# Side chains at the interface of a minibinder and a transcription elongation factor

The target is a transcription elongation factor from Eubacteriales: MQEKVIITKSAYENLLAHLVDFEERKNNIINSYFPEYNKQRDEFEELINNYISNLDSAVKNVSFSEVSENEFPFVCLNSLVEIEDVEENEIFNYMLIEPEAVNTEHDCITILSPMGKALLCKKKGEVFAVNAPSGIYRYRVRSIKLQ

The starting binder is: MRRLSRRGARRARREYRLARFVLAFSTPREIAIFIASLSDEEAEEYLEALAHSGASDEFLDEVLAAFDEEGNRRLRREFEEAMRR

Here is the predicted structure of the unmutated complex.
């Protein structure tokens, strides 16, 4: 049994518009950043396809409430994510964005960065590892809110 | 834990910020842009820390290429010199 996601109509409309637009741009995005047919491209394509699949399923299972805080069960592009560094006991808030997107209201992470690639599709409460150039660090997704 | 001098404490904070924030949250291009936004002294110190951060030669070469793409030949040269040290 799939649990329904409860969000505002405005958040739903934004999410649906994003899904349609992103799916149309998918191949151009992949070709722009990973023009060579190699393992890195395959991994990025798999990440993006999994994201689209999760979104497609989620938008079909929505209920509306105008008092919703727009909490969402997994990390999406354009969502505000509360992240805990479990090793240092610090909490940060970042908006996950597409490459070269601009947002001046929030600190941003692109999906091309080590953290961004690791964050996409992570579930609320999930502990995950980020393989950064300097080492491997562990984080927890504390909350995810659609904008 | 050893007490650090003021200079040592600043270096330790820079290395911590580089490792857990800059390198984890940024692409090579974003790293190049970040370093270019710093004062010359801070930029030189970050380039030295990055050159010795434990990152792979392939990753460091990507950052070098990013300085070229941003048109910043001075920082590219300074980074290359830091890598040789």
């Amino acid at each position: 049994m799939q649990e329904k996601v409860i969000i505002t109509k405005s958040a739903y409309e934004n999410l649906l518009a994003h899904l349609v637009d992103f799916e149309e741009r998918k191949n151009n995005i992949i070709n722009s950043y990973f023009p060579e047919y190699n393992k890195q491209r395959d991994e990025f394509e798999e990440l993006i396809n999994n994201y689209i699949s999760n979104l497609d399923s989620a938008v079909k299972n929505v209920s509306f409430s105008e008092v919703s805080e727009n909490e969402f069960p997994f990390v999406c592009l354009n969502s505000l994510v509360e992240i805990e560094d479990v090793e240092e006991n610090e909490i940060f808030n970042y908006m996950l964005i597409e490459p070269e997107a601009v947002n001046t209201e929030h600190d941003c992470i692109t999906i091309l960065s080590p953290m961004g690639k690791a964050l996409l599709c992570k579930k609320k409460g999930e502990v995950f590892a980020v393989n950064a150039p300097s080492g491997i660090y562990r984080y927890r997704v504390r909350s995810i809110k659609l904008q | 834990m050893r007490r650090l001098s003021r200079r040592g404490a600043r270096r330790a904070r820079r290395e911590y910020r580089l490792a857990r924030f800059v390198l984890a949250f940024s692409t090579p291009r974003e790293i190049a842009i970040f370093i270019a936004s710093l004062s010359d002294e801070e930029a030189e110190e970050y380039l030295e820390a990055l050159a010795h951060s434990g990152a792979s030669d392939e990753f460091l070469d990507e950052v070098l290429a990013a300085f070229d793409e941003e048109g910043n030949r001075r920082l590219r040269r300074e980074f290359e010199e830091a890598m040789r040290r």

Every structure and binding outcome here is computed, not measured.

## The first helix and its neighbours

Arg20, in the binder's first helix, forms salt bridges with target Asp85 and Glu87 and rests against Glu88 and Tyr137. What does swapping Arg20 to Gly do to complex formation? It is predicted to be strongly disfavoured, and no reliable pose emerges. Glycine cannot pair with these acids and probably loosens the helix too.

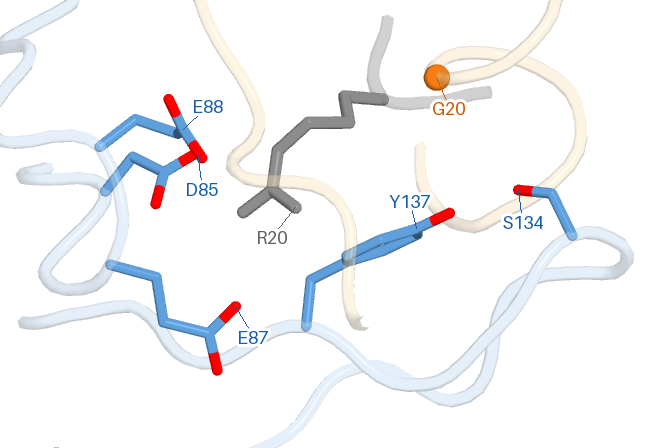
Arg20 to Gly on the parent's pose, with the old side chain gray, the new residue orange, and target residues, including Asp85 and Glu87, blue. Only one of the repeated predictions is pictured each time, with dashes for its possible hydrogen bonds; the text follows the consensus of the predictions, so the two can differ.

Binder Ser26, in a loop, grazes target Ser113 and Pro114, while Phe59, in the fourth helix, lies against target Pro133. How do Ser26 to Met and Phe59 to Ile together change affinity? They are predicted to raise it greatly, and this design becomes the parent sequence. Both positions keep their partners, while binder Tyr16 moves onto target Tyr137 and binder Arg17 meets target Glu88. The contacts do not clearly explain the gain, and neither swap can claim it alone.

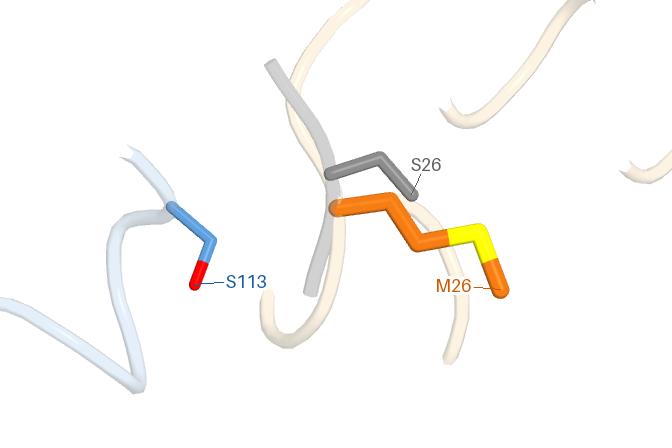
Ser26 to Met beside target Ser113.

Binder Ala24 shares a backbone-to-backbone hydrogen bond with target Met115. Does Ala24 to Tyr make a weaker binder? Yes, a far weaker one is predicted, with no dependable placement. Where backbones come this close, there is probably little room for a ring.

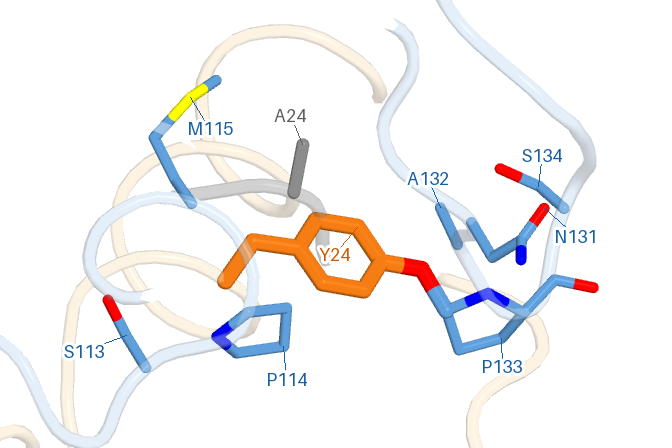
Ala24 to Tyr near target Pro114, Met115 and Ala132.

Binder Phe21 touches target Phe92 and Tyr94, and Glu30, in the second helix, hydrogen-bonds to target Thr110. How does the complex fare with Phe21 to Met and Glu30 to Asp? Its formation is predicted to be much less favourable. Met21 only brushes Tyr94, and Asp30 scarcely reaches Thr110. Either the lost aromatic packing or the lost hydrogen bond could be responsible.

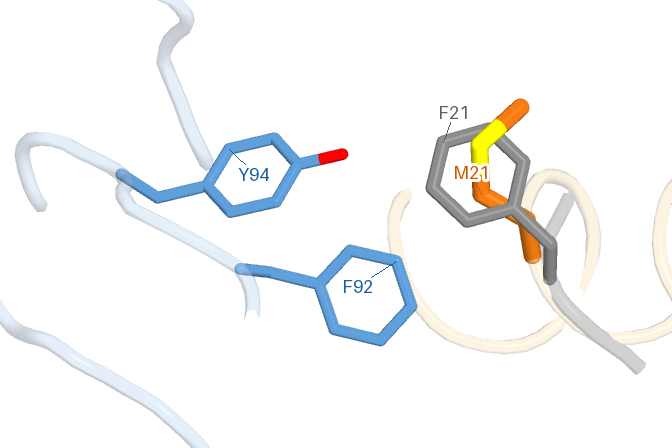
Phe21 to Met beside target Phe92 and Tyr94.

## The target's aromatic patch

Binder Phe25 nestles among target Phe92, Tyr94, Ile109, Met115 and Tyr139, and its backbone hydrogen-bonds to Ser113. How does Phe25 to Tyr change affinity? Predicted affinity falls sharply, and the pose becomes uncertain. The only addition is a hydroxyl, which this largely nonpolar pocket probably cannot fit or supply with a partner.

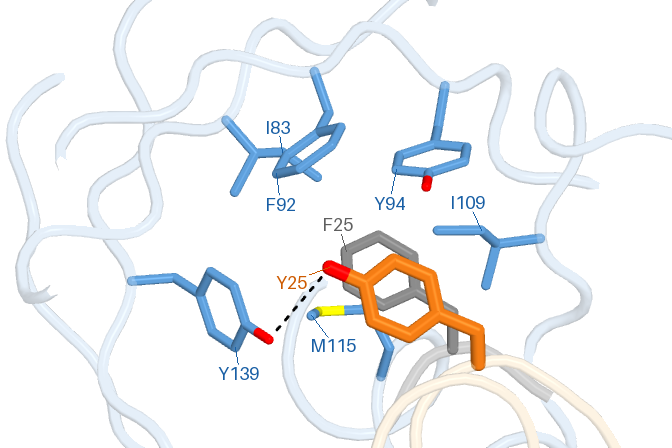
Phe25 to Tyr among target Phe92, Tyr94, Ile109 and Met115.

Binder Phe21 sits a helical turn away, against target Phe92 and Tyr94. Does Phe21 to Tyr weaken binding? Yes, greatly, in the prediction. Tyr21 keeps Phe92 and gains a hydrogen bond to target Glu90, but leaves Tyr94, while binder Tyr16, Arg17 and Arg20 lose some packing. The new bond apparently cannot repay the disturbance along the helix.

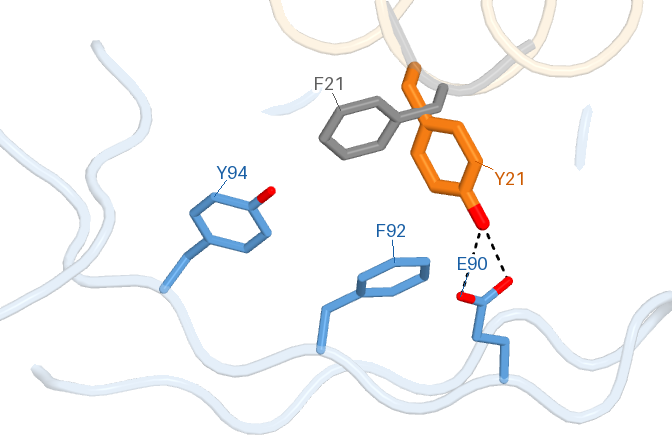
Phe21 to Tyr with target Glu90, Phe92 and Tyr94.

In the parent sequence, Phe21 still meets those two target rings, and Ala24 holds the backbone of target Met115. What do Phe21 to His and Ala24 to Leu do to complex formation? It is predicted to be heavily disfavoured. Leu24 keeps the backbone bond and reaches target Val130, Ala132, Tyr137 and Tyr139, but the more polar His21 merely skims Tyr94. Added contacts evidently need not improve a design, though the two effects cannot be separated here.

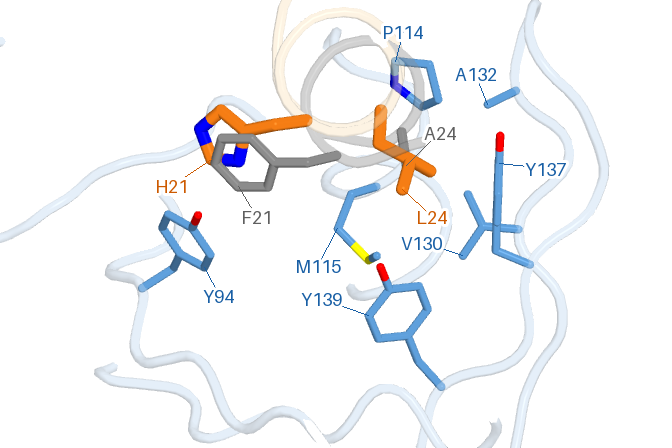
Phe21 to His and Ala24 to Leu near target Tyr94, Met115, Val130 and Tyr139.

## The target's acidic patch

Binder Arg20 pairs with target Asp85 and Glu87, and binder Met26 lightly touches target Ser113 and Pro114. How do Arg20 to Lys and Met26 to Ala change affinity? They are expected to lower it greatly, and the binder finds no convincing position. Lysine might reach the acids poorly, or methionine might matter more than its contacts suggest.

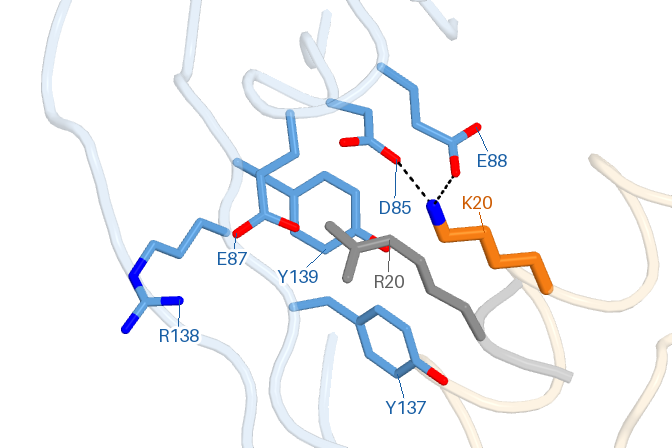
Arg20 to Lys, in the design with Ala26, near target Asp85, Glu87 and Tyr137.

Does Arg20 to Lys alone, facing the same acids, make a weaker binder? No, a stronger one is predicted, and Lys20 joins the parent sequence. It keeps both salt bridges and the contact with target Tyr137, but no longer lies along Glu87 and Glu88. Positive charge seems to be the requirement, although the contacts do not explain lysine's advantage. The previous loss now points to Met26 to Ala, at least alongside Lys20.

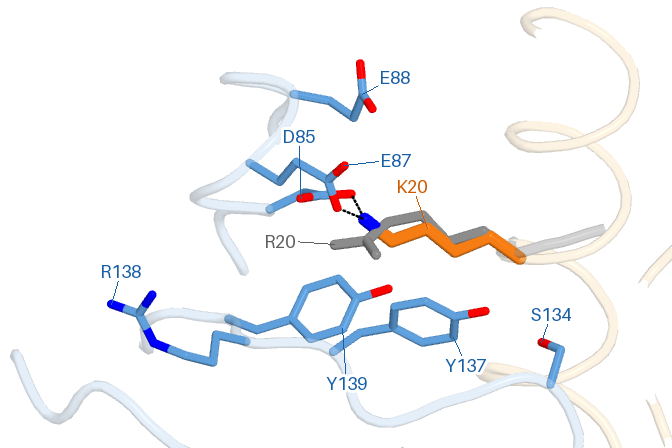
Arg20 to Lys alone near target Asp85, Glu87 and Tyr137.

## The pocket and the target's Pro133 loop

Binder Phe25 fills the nonpolar pocket, and binder Ile59 leans on target Pro133. What happens to complex formation with Phe25 to Pro and Ile59 to Val? It is predicted to be strongly disfavoured, leaving no trustworthy pose. Proline removes the ring and can distort a helix, making it the likelier cause, but the shorter valine may contribute.

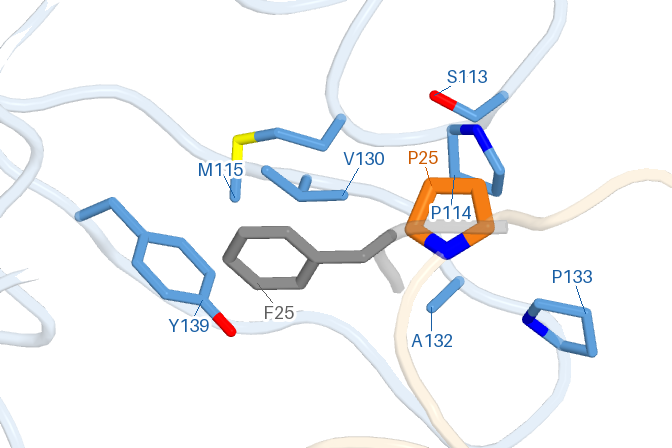
Phe25 to Pro on the parent's pose, near target Ser113, Met115 and Tyr139.

How does swapping binder Ile59 to Tyr, at that contact with target Pro133, change affinity? Predicted affinity rises, and Tyr59 enters the parent sequence. Pro133 remains its partner. Aromatic faces often stack well against proline rings, which may explain the advantage over isoleucine.

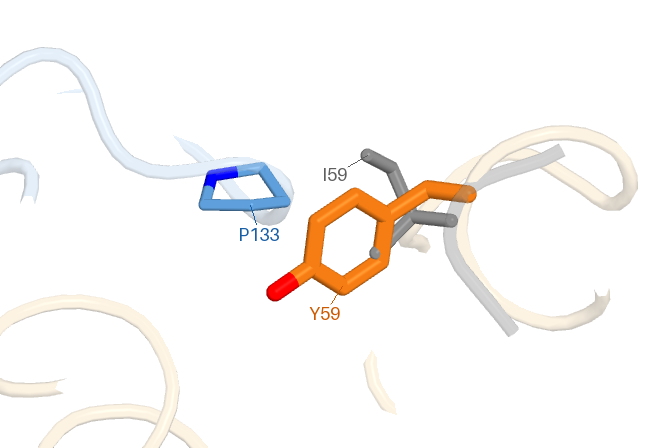
Ile59 to Tyr beside target Pro133.

With that binder ring now on target Pro133, does Tyr59 to Lys weaken binding? Yes, modelled binding is far weaker, and the placement is unreliable. A flexible, charged side chain is probably a poor cover for proline's nonpolar surface.

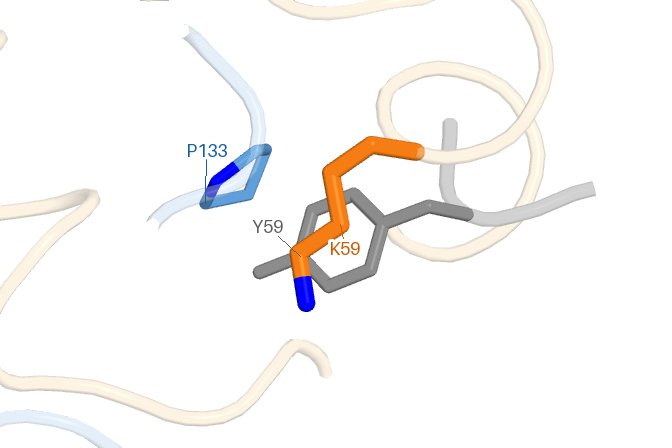
Tyr59 to Lys beside target Pro133.

In the binder's loops, Met26 grazes target Ser113 and Pro114, and Ala55 touches target Pro133. What do Met26 to Gln and Ala55 to Leu do to complex formation? It is predicted to become far less favourable. The binder shifts: Leu55 meets target Ser134 instead, Gln26 just brushes Ser113, and binder Tyr16 and Arg17 lose contacts with the acidic patch. Bulk at 55, polarity at 26, or both could be the cause.

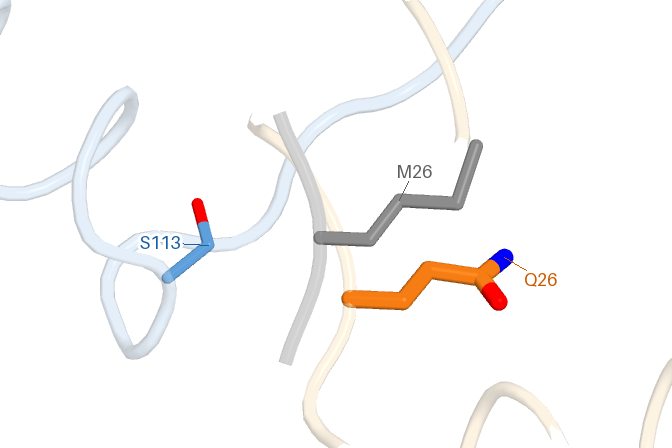
Met26 to Gln beside target Ser113.

## The backbone contact and the rim

Binder Ala24 bonds to the backbone of target Met115, while binder Ser53, in a loop, hardly reaches target Ser134. How do Ala24 to Ile and Ser53 to Leu change affinity? They are predicted to lower it. Ile24 keeps the bond and presses against target Met115, Tyr137 and Tyr139, and Leu53 settles on Ser134, but binder Tyr16 loses target Glu87 and Tyr137. Extra bulk at either site may displace contacts elsewhere.

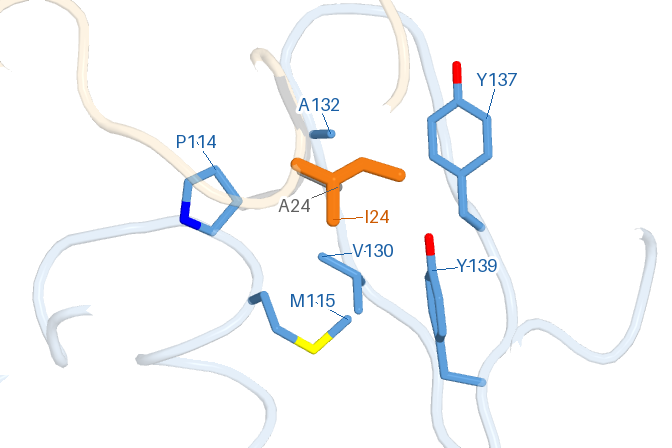
Ala24 to Ile among target Met115, Tyr137 and Tyr139.

Binder Glu30 lies against target Thr110 and hydrogen-bonds to it. Does Glu30 to Asp alone make a weaker binder? No, predicted binding is about unchanged, and the parent sequence keeps Glu30. The shorter Asp30 loses the bond, which therefore seems dispensable. This suggests that Phe21 to Met drove the earlier paired loss, although the parent sequence has changed since.

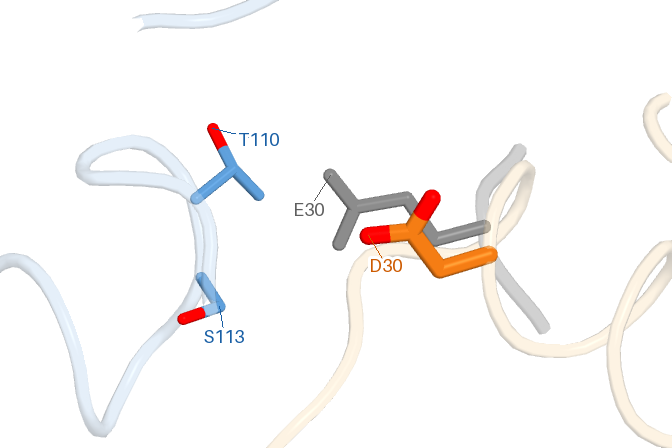
Glu30 to Asp near target Thr110 and Ser113.

Binder Arg17, in the first helix, rests against target Glu88. What does Arg17 to Tyr do to complex formation? It is predicted to be strongly disfavoured. Tyr17 finds no lasting partner, and binder Tyr16 loses target Glu87 and Tyr137. A positive charge here probably helps hold the helix beside the acidic loop.

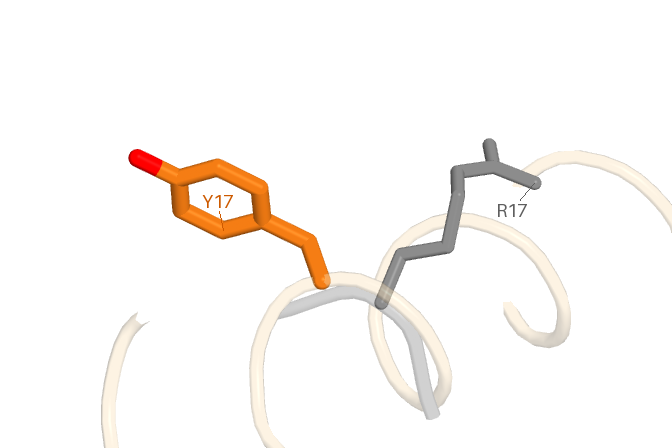
Arg17 to Tyr, with the parent laid onto the new pose and no target residue near enough to draw.

## The whole interface

The best design, predicted to bind far better than the start, carries Arg20 to Lys, Ser26 to Met and Phe59 to Tyr: MRRLSRRGARRARREYRLAKFVLAFMTPREIAIFIASLSDEEAEEYLEALAHSGASDEYLDEVLAAFDEEGNRRLRREFEEAMRR

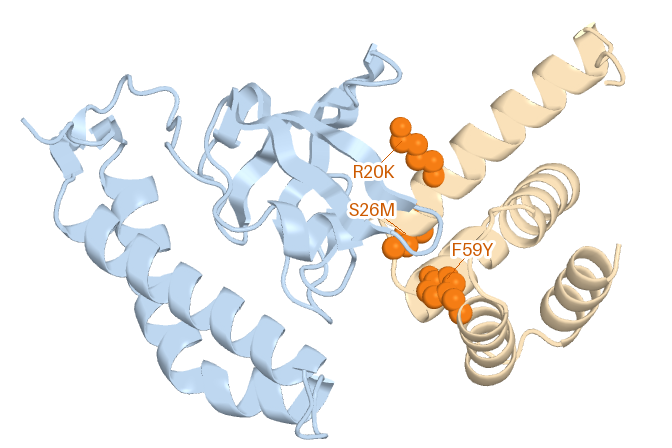
The final complex, with the target pale blue, the binder pale orange, and side chains that differ from the start as orange spheres.

What does this target want from a binder? The predictions favour a first helix that offers positive charge to the acidic patch, through Arg17 and Lys20, and plain phenyl rings to the aromatic patch, through Phe21 and Phe25. They favour a small Ala24 where the backbones meet, and Tyr59 against target Pro133. Met26 appears valuable despite its light contacts, while binder position 30 accepts either acid.

They argue against hydroxyls on the binder's rings at 21 and 25, loss of charge at 17 or 20, lysine at 59, and tyrosine at 24. Larger aliphatic residues at 24, 53 and 55 also look unhelpful, though each appears only alongside another swap.